The target is a flavodoxin family protein.

Target sequence: MSTLVVYSTLTGNTKKVAEAVFEAISGEKELKNVSEVEKTENFEKFDKIIFGYWVDKGDADERMKKFMAKVKNKTVGAFGTLGAKPDSDHAKRCLEKVKTFLEENGNKVEREFICRGAIDPKLLDKFRKMTAEGMTGHHAATPEAEKRWAEAAKHPNEEDFENAKRAFEGF

Starting minibinder sequence: MERLRAQVQAILEEYMELRISEEEAKRRVRRILRRFDAKLNEESGEDDVGEEDLEKIANLYLWFIEQIKAFRSYRRALRGR

Predicted complex (target, then binder):
């Protein structure tokens, strides 16, 4: 049994989790950035595929979704990283949306995982600039928002990596 | 986002034609962008709103602020004639 672990990453969070997942699985395996496989059919040779996405707009990021759309009738796993708490209702909805998307292509989704990761620092800098110019709102750089962003920045951590490994043991 | 840009540009035009104050222009633009930000948050959750859309909102606001500053400088040059 051969397994491809393919990830899409913006700031490196998803890559770090993908590395932990890769360590946890057995047999013939390869670890690839989606950019290395998205333009070819090389993924077809693998018996199993594990997808690693970052959450954007409550769903897997668009680059990974485009790749997922090409994969049909395989045994698959999926994991994501997001800025929100992984046990929230929102995280559960993201997981279900990705699972449904993969199942619509005839895939058997055997494993899922999601954990927290840091928000893009470049985006946070823009929020800070916007706030300095008098903008307010939910995404303004208030003390409360800075606390949320700082808490997310502690992830992914060793506990997250161990949880990812457990989720994919025996895959 | 194209509708949002058009709304911001219309407010900027009123300011540049001296029909509203700088502060009123800022207030109106902030209100429109806050309303849109709140709508995105309702649909996506607290920390999970699309980063691309949020970046576009931030860029539009900062662009607007730059236009305000440029017009202020232009007015000073005209007064110096």
């Amino acid at each position: 049994m051969s397994t491809l672990v393919v990830y899409s990453t913006l700031t490196g969070n998803t890559k770090k989790v993908a590395e932990a997942v890769f360590e946890a699985i057995s047999g013939e395996k390869e670890l690839k950035n989606v950019s290395e496989v998205e333009k070819t059919e090389n993924f077809e040779k693998f018996d199993k595929i594990i997808f690693g996405y970052w959450v954007d707009k409550g769903d897997a990021d668009e680059r990974m979704k485009k790749f997922m759309a090409k994969v049909k009738n395989k045994t698959v796993g999926a994991f994501g990283t997001l800025g929100a708490k992984p046990d929230s209702d929102h995280a559960k909805r993201c997981l279900e949306k990705v699972k449904t998307f993969l199942e619509e292509n005839g895939n058997k989704v055997e494993r899922e995982f999601i954990c927290r990761g840091a928000i893009d620092p470049k985006l946070l800098d823009k929020f800070r600039k916007m706030t300095a110019e008098g903008m307010t709102g939910h995404h303004a750089a208030t003390p409360e928002a800075e606390k949320r962003w700082a808490e997310a920045a502690k992830h992914p951590n060793e506990e997250d990596f161990e949880n990812a490994k457990r989720a994919f043991e025996g895959f | 986002m194209e509708r949002l840009r058009a709304q911001v540009q219309a407010i900027l035009e009123e300011y540049m034609e001296l029909r509203i104050s700088e502060e009123e222009a800022k207030r109106r633009v902030r209100r429109i962008l806050r309303r849109f930000d709140a709508k995105l948050n309702e649909e996506s959750g607290e920390d999970d709103v699309g980063e691309e859309d949020l970046e576009k909102i931030a860029n539009l606001y900062l662009w607007f602020i730059e236009q305000i500053k440029a017009f202020r400088s232009y007015r000073r040059a005209l007064r110096g004639r």

None of these binders was made or tested; their structures and binding effects are all predictions.

Q: In the starting binder, Glu46 contacts target His138 and forms a salt bridge with Arg148, while binder Glu51 and Glu55 rest on target Leu123, Glu55 also pairing with target Lys126. Would the E46Y/E51Q/E55N mutant have a weaker predicted grip?

A: No, predicted binding improves, and this mutant becomes the parent, the design that receives further swaps. Binder Tyr46 stays against target His138, Gln51 adds contacts with target Leu10, Asp56 and Asp120, and Asn55 hydrogen-bonds to target Lys126. Broader packing may outweigh the lost salt bridges, though no single swap can take the credit.

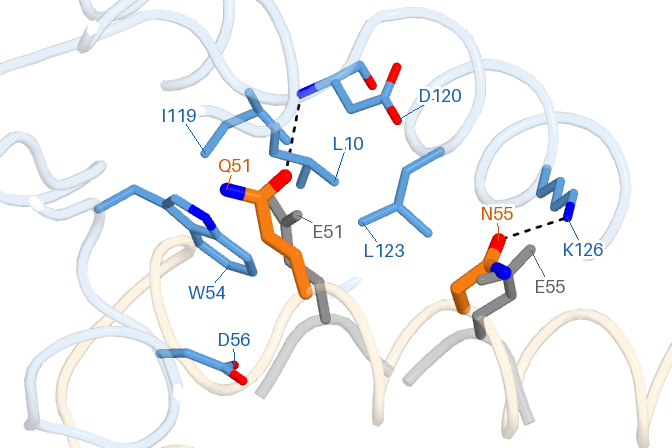
E51Q/E55N near target Leu10, Asp120, Leu123 and Lys126, with old side chains gray, new ones orange and target residues blue. Each close-up shows one of several predicted models, with close polar atoms joined by dashes; the text goes by what most predictions agree on, which may be fewer bonds.

Q: Binder Arg30 hydrogen-bonds to the target backbone at Glu133 and Gly134, and binder Lys69 forms a salt bridge with that glutamate. If R30K/K69Q were adopted, would it be worth keeping?

A: No, predicted binding declines. Lys30 keeps the bond to target Gly134 but misses Glu133, which binder Gln69 only grazes. The looser hold on that glutamate is a likely cause.

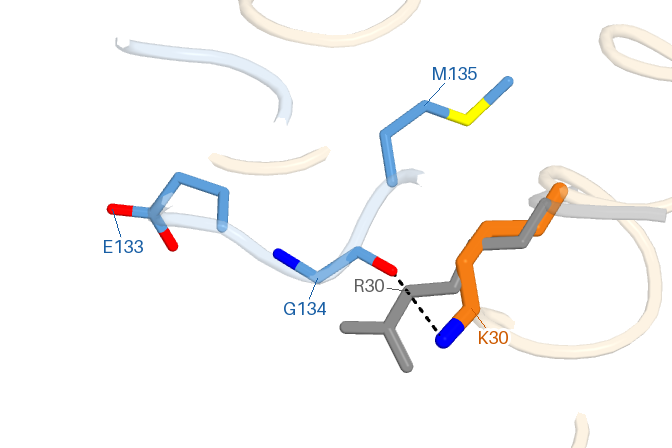
R30K beside target Glu133, Gly134 and Met135.

Q: Consider R30Q/S44G, which replaces the same arginine along with binder Ser44, whose backbone hydrogen-bonds to target His90. Does it raise, lower or preserve predicted binding?

A: It roughly preserves it, and the parent stays. Gln30 contacts target Gly134 and Met135 much as lysine did, while Gly44 hardly reaches target His90. Arginine thus seems replaceable, suggesting that K69Q caused the previous decline.

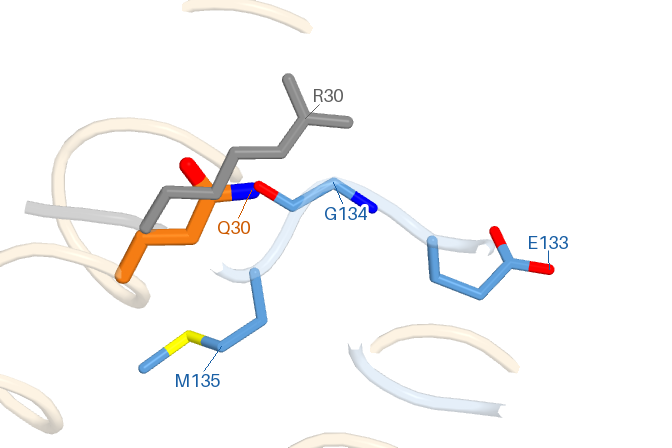
R30Q beside target Glu133, Gly134 and Met135.

Q: Asp37, in the binder's second helix, hydrogen-bonds to target His139 and the backbone of His138. Would D37E hurt the predicted grip?

A: No, binding is expected to hold about steady, and the parent is unchanged. Glu37 lies against target His139 without either hydrogen bond, so those bonds may contribute little here.

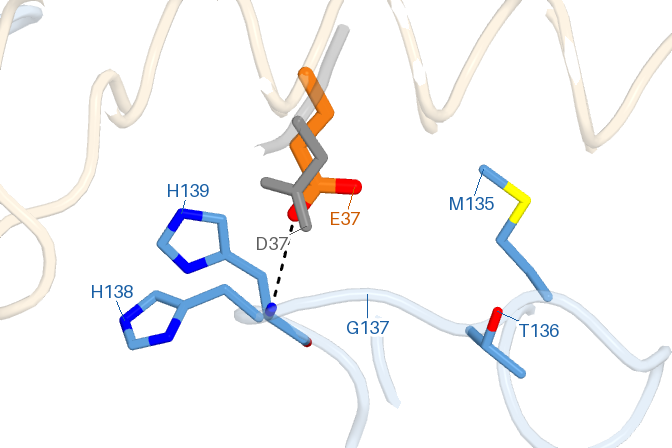
D37E next to target His138 and His139.

Q: Asp47, in the binder's loop, pairs with target Arg148 and hydrogen-bonds to Trp149, while Ile65, in the binder's third helix, leans on target Glu133. If D47E/I65G were adopted, would it be worth keeping?

A: No, predicted binding falls sharply. Glu47 turns to target Ala84 and Arg116, and Gly65 makes no lasting contact. The longer acid may shift the loop, and glycine both removes packing and tends to destabilize helices, so either swap could be responsible.

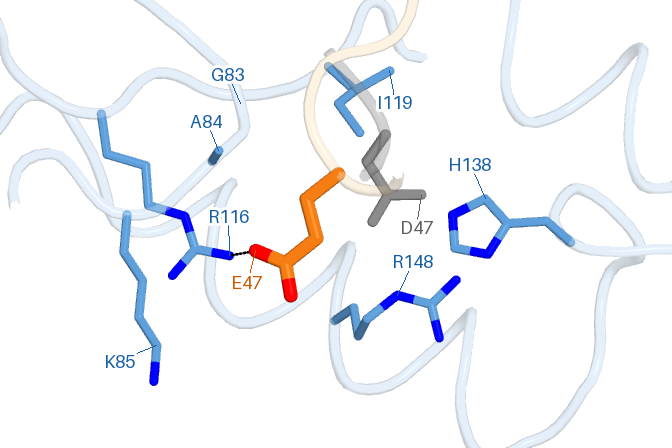
D47E among target Ala84, Arg116 and Arg148.

Q: Consider L62D, where the binder's leucine nestles against target Lys126, Lys129 and Met130. Does it raise, lower or preserve predicted binding?

A: It lowers it greatly, and the mutant cannot be placed reliably on the target. Two nearby lysines might seem to invite an acid, but their hydrocarbon stems and the methionine probably form a greasy patch. A short, charged aspartate would cover that patch poorly and pay heavily to shed its water.

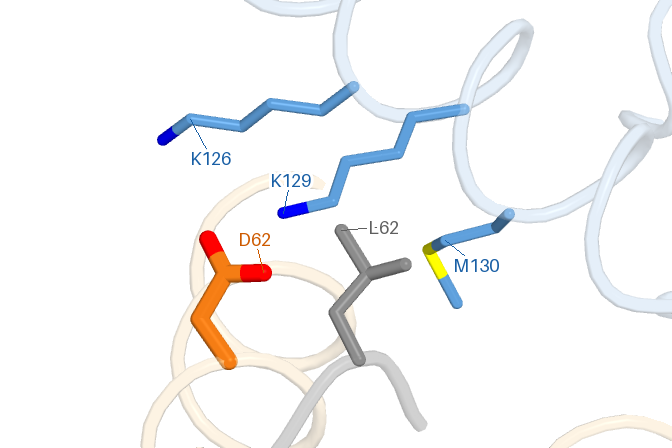
L62D facing target Lys126, Lys129 and Met130.

Q: Binder Ala58 sits against target Lys126 and Met130, sharing that patch with binder Leu62, and Ile65 touches target Glu133. Would A58K/L62T/I65L hurt the predicted grip?

A: Yes, predicted binding is far weaker, with no trustworthy bound arrangement to inspect. Lys58 may crowd the patch and repel the target's lysines, while Thr62 offers less nonpolar surface than leucine. The effects of the three swaps cannot be separated.

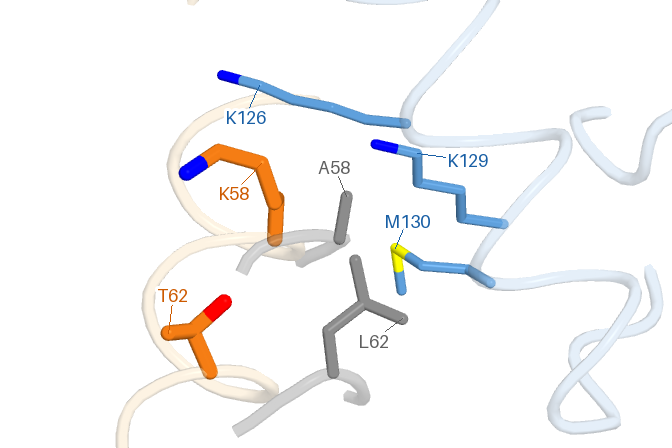
A58K/L62T facing target Lys126, Lys129 and Met130.

Q: Val49, in the binder's loop, has no consistent contact with the target in the parent. If V49D were adopted, would it be worth keeping?

A: Yes, predicted binding improves, making this the new parent. Asp49 hydrogen-bonds to target His90 and the backbone of Lys57 and Gly58, and binder Tyr46 now reaches target Gly83. Anchoring a loose loop position apparently outweighs the like charge of nearby target Asp56.

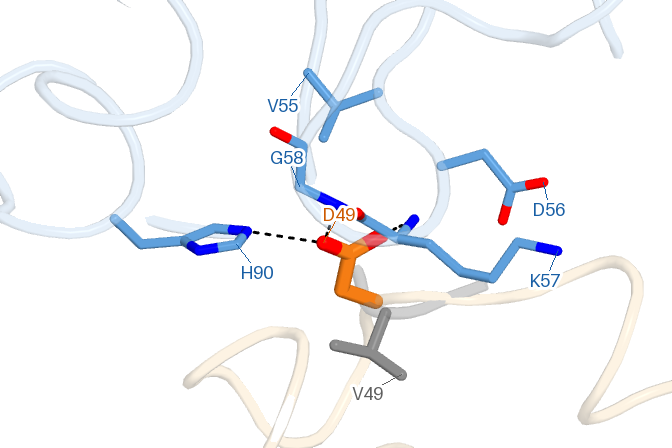
V49D among target Asp56, Lys57, Gly58 and His90.

Q: Consider D47P. Binder Asp47 now forms a salt bridge with target Arg148, and its backbone hydrogen-bonds to target His139. Does the swap raise, lower or preserve predicted binding?

A: It raises it, and Pro47 joins the parent. The salt bridge goes, but proline keeps the backbone bond and still rests on target Arg148. Binder Asp49 also gains contact with target Val55 and no longer sits close to Asp56. Proline's ring restricts the backbone and may hold the loop in a shape that fits.

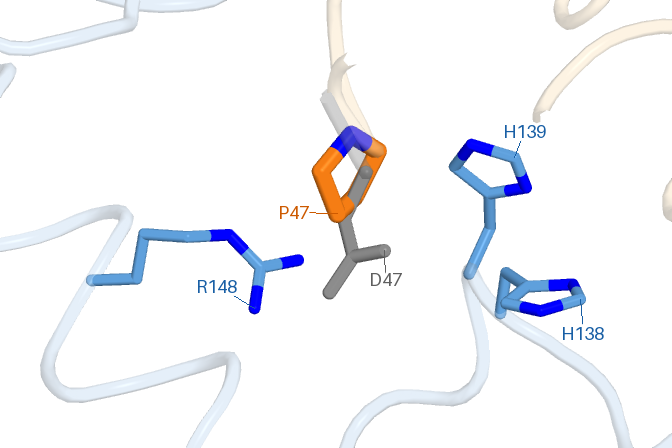
D47P beside target His138, His139 and Arg148.

Q: In this parent, binder Asp37 hydrogen-bonds to target His139 and the His138 backbone. With the loop altered, would D37E hurt the predicted grip?

A: No, binding is again expected to stay about level, so the parent keeps aspartate. Glu37 trades target His138 for bonds to both the side chain and backbone of His139. Either acid seems to fit.

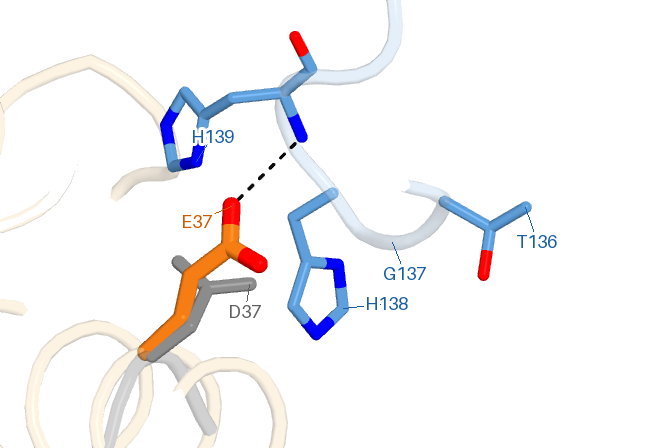
D37E alongside target Gly137, His138 and His139.

Q: Binder Leu40 rests on target Lys57, Gly45 grazes target His90, and Lys69 pairs with target Glu133. If L40K/G45L/K69Y were adopted, would it be worth keeping?

A: No, predicted binding declines. Neither Lys40 nor Leu45 finds a steady partner, and Tyr69 meets target Glu133 with packing and a hydrogen bond in place of the salt bridge. Losing that charge pair may matter, as may losing leucine's packing or glycine's flexibility in the loop.

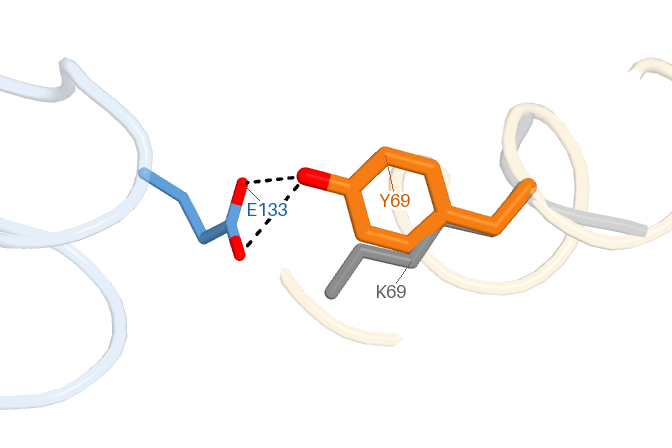
K69Y opposite target Glu133.

Q: Consider S44K, at the end of the binder's second helix, where serine now touches target Lys57. Does it raise, lower or preserve predicted binding?

A: It lowers it. Lys44 makes hydrogen bonds with target His90 and His139, but target Lys57 loses its packing with binder Leu40 and its backbone-to-backbone bond with binder Asp49. A long, positive side chain near that lysine probably disturbs more than it adds.

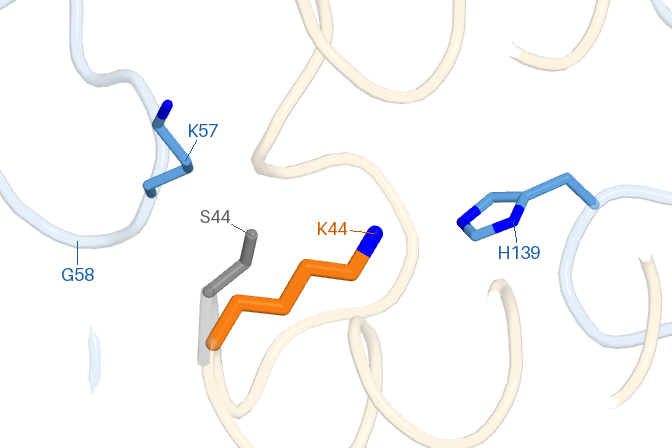
S44K near target Lys57, Gly58 and His139.

Q: Binder Asp37 bonds to target His138 and His139, and Tyr46 lies against target Gly83, Ala84, His90 and Arg148. Binder Asp49 engages target Val55, Lys57, Gly58 and His90. Would D37E/Y46A/D49V hurt the predicted grip?

A: Yes, modelled binding weakens severely. Glu37 still bonds to target His139, but Ala46 scarcely reaches the target and Val49 has no stable contact. Since D37E alone changed little, the two loop swaps probably bear the cost, stripping away aromatic packing and a polar anchor together.

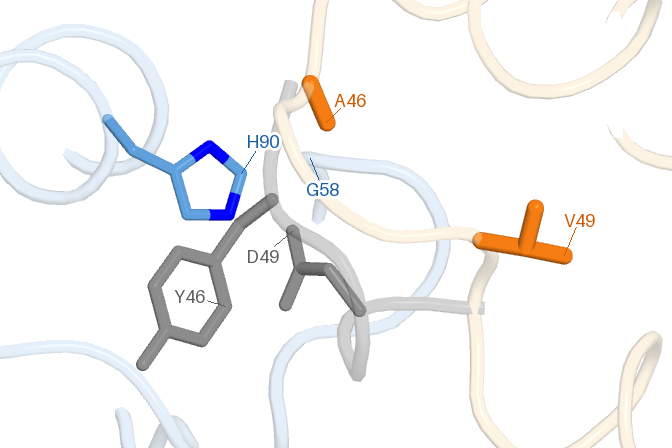
Y46A/D49V near target Gly58 and His90, with the parent overlaid on the mutant's pose.

Q: Binder Tyr46 covers the target surface around Gly83, while Asn55 touches target Leu123 and hydrogen-bonds to Lys126. If Y46L/N55Y were adopted, would it be worth keeping?

A: No, predicted binding drops steeply. Leu46 retains target Ala84 and His90 but loses Gly83 and Arg148, and binder Asp49 loses its backbone-to-backbone bond with target Lys57. Tyr55 gains contact with target Asp120. The missing ring at position 46 is a plausible cause, although added bulk at 55 could also shift the binder.

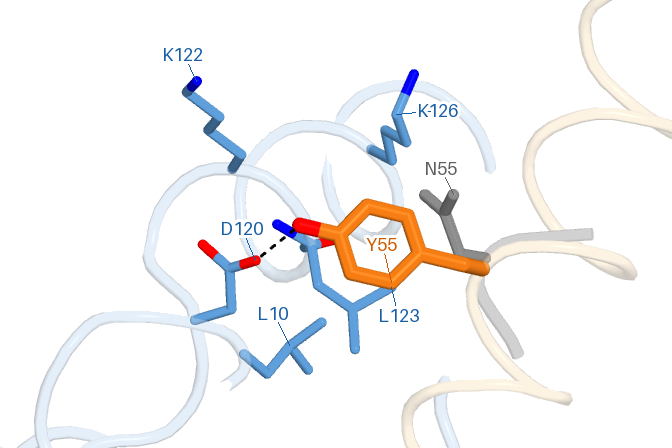
N55Y among target Asp120, Leu123 and Lys126.

Q: Consider R30M/D49S. Binder Arg30 contacts target Glu133, Gly134 and Met135, and Asp49 ties the binder's loop to target Val55, Lys57, Gly58 and His90. Does the pair raise, lower or preserve predicted binding?

A: It lowers it by a wide margin. Met30 touches only target Met135, and Ser49 bonds to the target backbone at Lys57 and Gly58 but misses Val55 and His90. Serine may be too short to replace aspartate, and methionine lacks the hydrogen bonding that even glutamine supplied at position 30. Both could contribute.

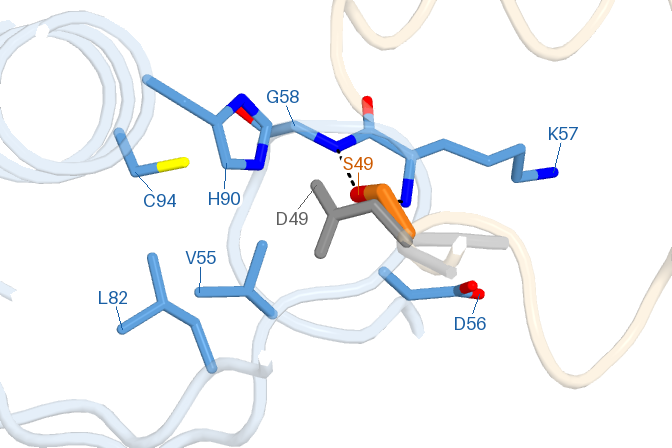
D49S among target Val55, Lys57, Gly58 and His90.

Q: In the binder's second helix, Leu33 touches target Met135, and Arg34 lies along target Met135 and Thr136. Would L33M/R34H hurt the predicted grip?

A: No, computed binding barely changes, and the parent stands. Met33 maintains the contact with target Met135, while His34 only brushes that stretch. Arginine's packing here appears dispensable.

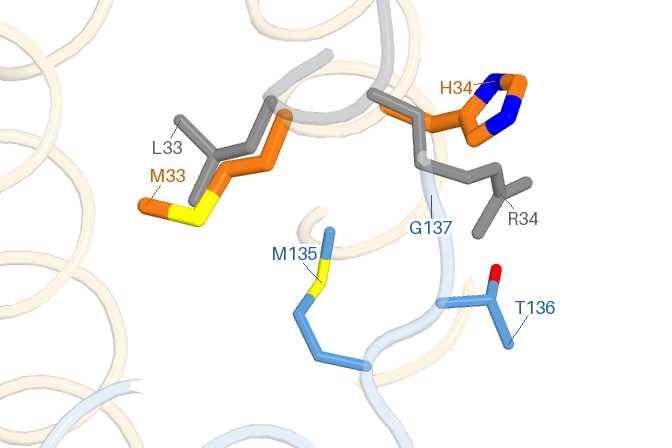
L33M/R34H beside target Met135, Thr136 and Gly137.

Q: Binder Asn41 rests on target His138, and Glu52, early in the binder's third helix, touches target Trp54 close to the negatively charged Asp56. If N41V/E52K were adopted, would it be worth keeping?

A: Yes, predicted binding improves, and both swaps enter the parent. Val41 and Lys52 keep the same packing partners, and binder Asp48 gains a hydrogen bond to target His139. Relief of repulsion from target Asp56 is a likely reason, though no new salt bridge appears and the more hydrophobic valine may help too.

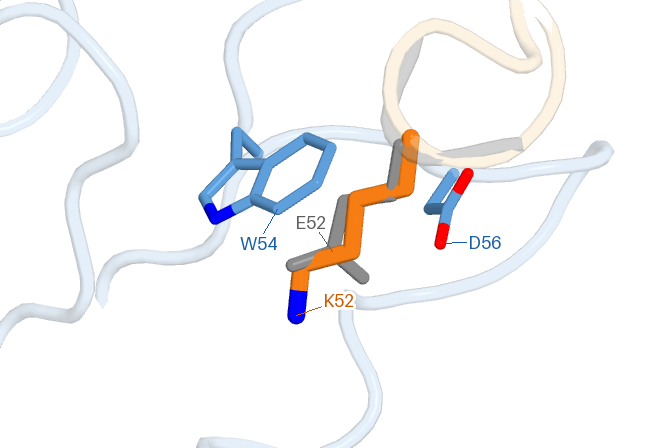
E52K next to target Trp54 and Asp56.

Q: Consider D48E/L62Y. Binder Asp48 touches target Ile119, hydrogen-bonds to His139 and Trp149, and pairs with Arg148. Binder Leu62 covers target Lys126, Lys129 and Met130. Do these swaps raise, lower or preserve predicted binding?

A: They lower it greatly, so the parent is retained. Glu48 loses the bond to target His139. Tyr62 adds bonds to the target backbone, yet binder Ile65 and Lys69 both lose their contacts with target Glu133. The bulky ring may lever the third helix away, though the longer acid could share the blame.

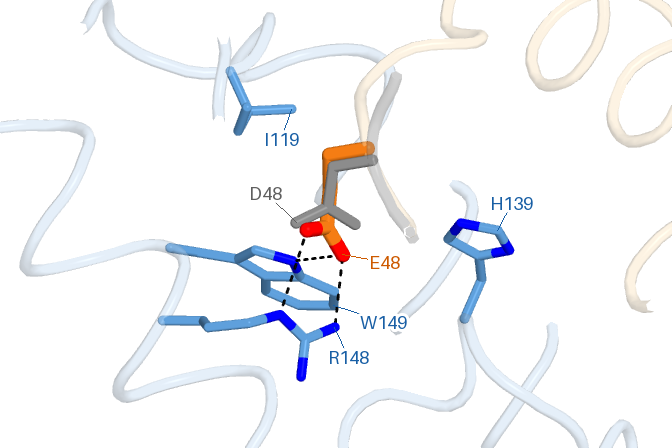
D48E among target Ile119, His139, Arg148 and Trp149.

The best design overall carries N41V/E46Y/D47P/V49D/E51Q/E52K/E55N. It is predicted to bind far better than the starting binder, and its interface is modelled with confidence.

Final sequence: MERLRAQVQAILEEYMELRISEEEAKRRVRRILRRFDAKLVEESGYPDDGQKDLNKIANLYLWFIEQIKAFRSYRRALRGR

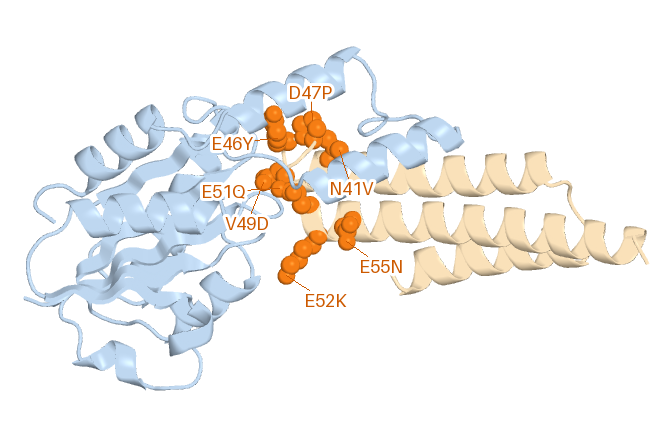
The final complex, with the target pale blue, the binder pale orange and side chains that differ from the start as orange spheres.

Against this target, the predictions favor a well-anchored binder loop. They support an aromatic ring at 46 against target Gly83, Ala84 and His90, a proline at 47 beside target Arg148, and aspartates at 48 and 49, the first reaching target His139, Arg148 and Trp149 and the second target Lys57 and His90. The evidence is clearest for Pro47 and Asp49, each of which improves predicted binding as a lone swap.

Along the binder's third helix, they favor neutral amides at 51 and 55 near target Leu123, lysine over an acid at 52, and a small residue at 58 with leucine at 62 on the target's Lys126 and Met130 patch. Isoleucine at 65 and lysine at 69 hold target Glu133. Apart from Leu62, these preferences rest on combined swaps. The second helix looks more forgiving, accepting glutamine at 30, methionine at 33, histidine at 34, either acid at 37 and valine at 41.

The predictions argue against an acid at binder position 62 or a lysine at 44 and, less directly, against bulk at 58 or 62, glycine at 65, a neutral residue at 69, and trimming the side chains at 46 and 49. Extra hydrogen bonds are not expected to help when the swap that brings them dislodges neighboring contacts.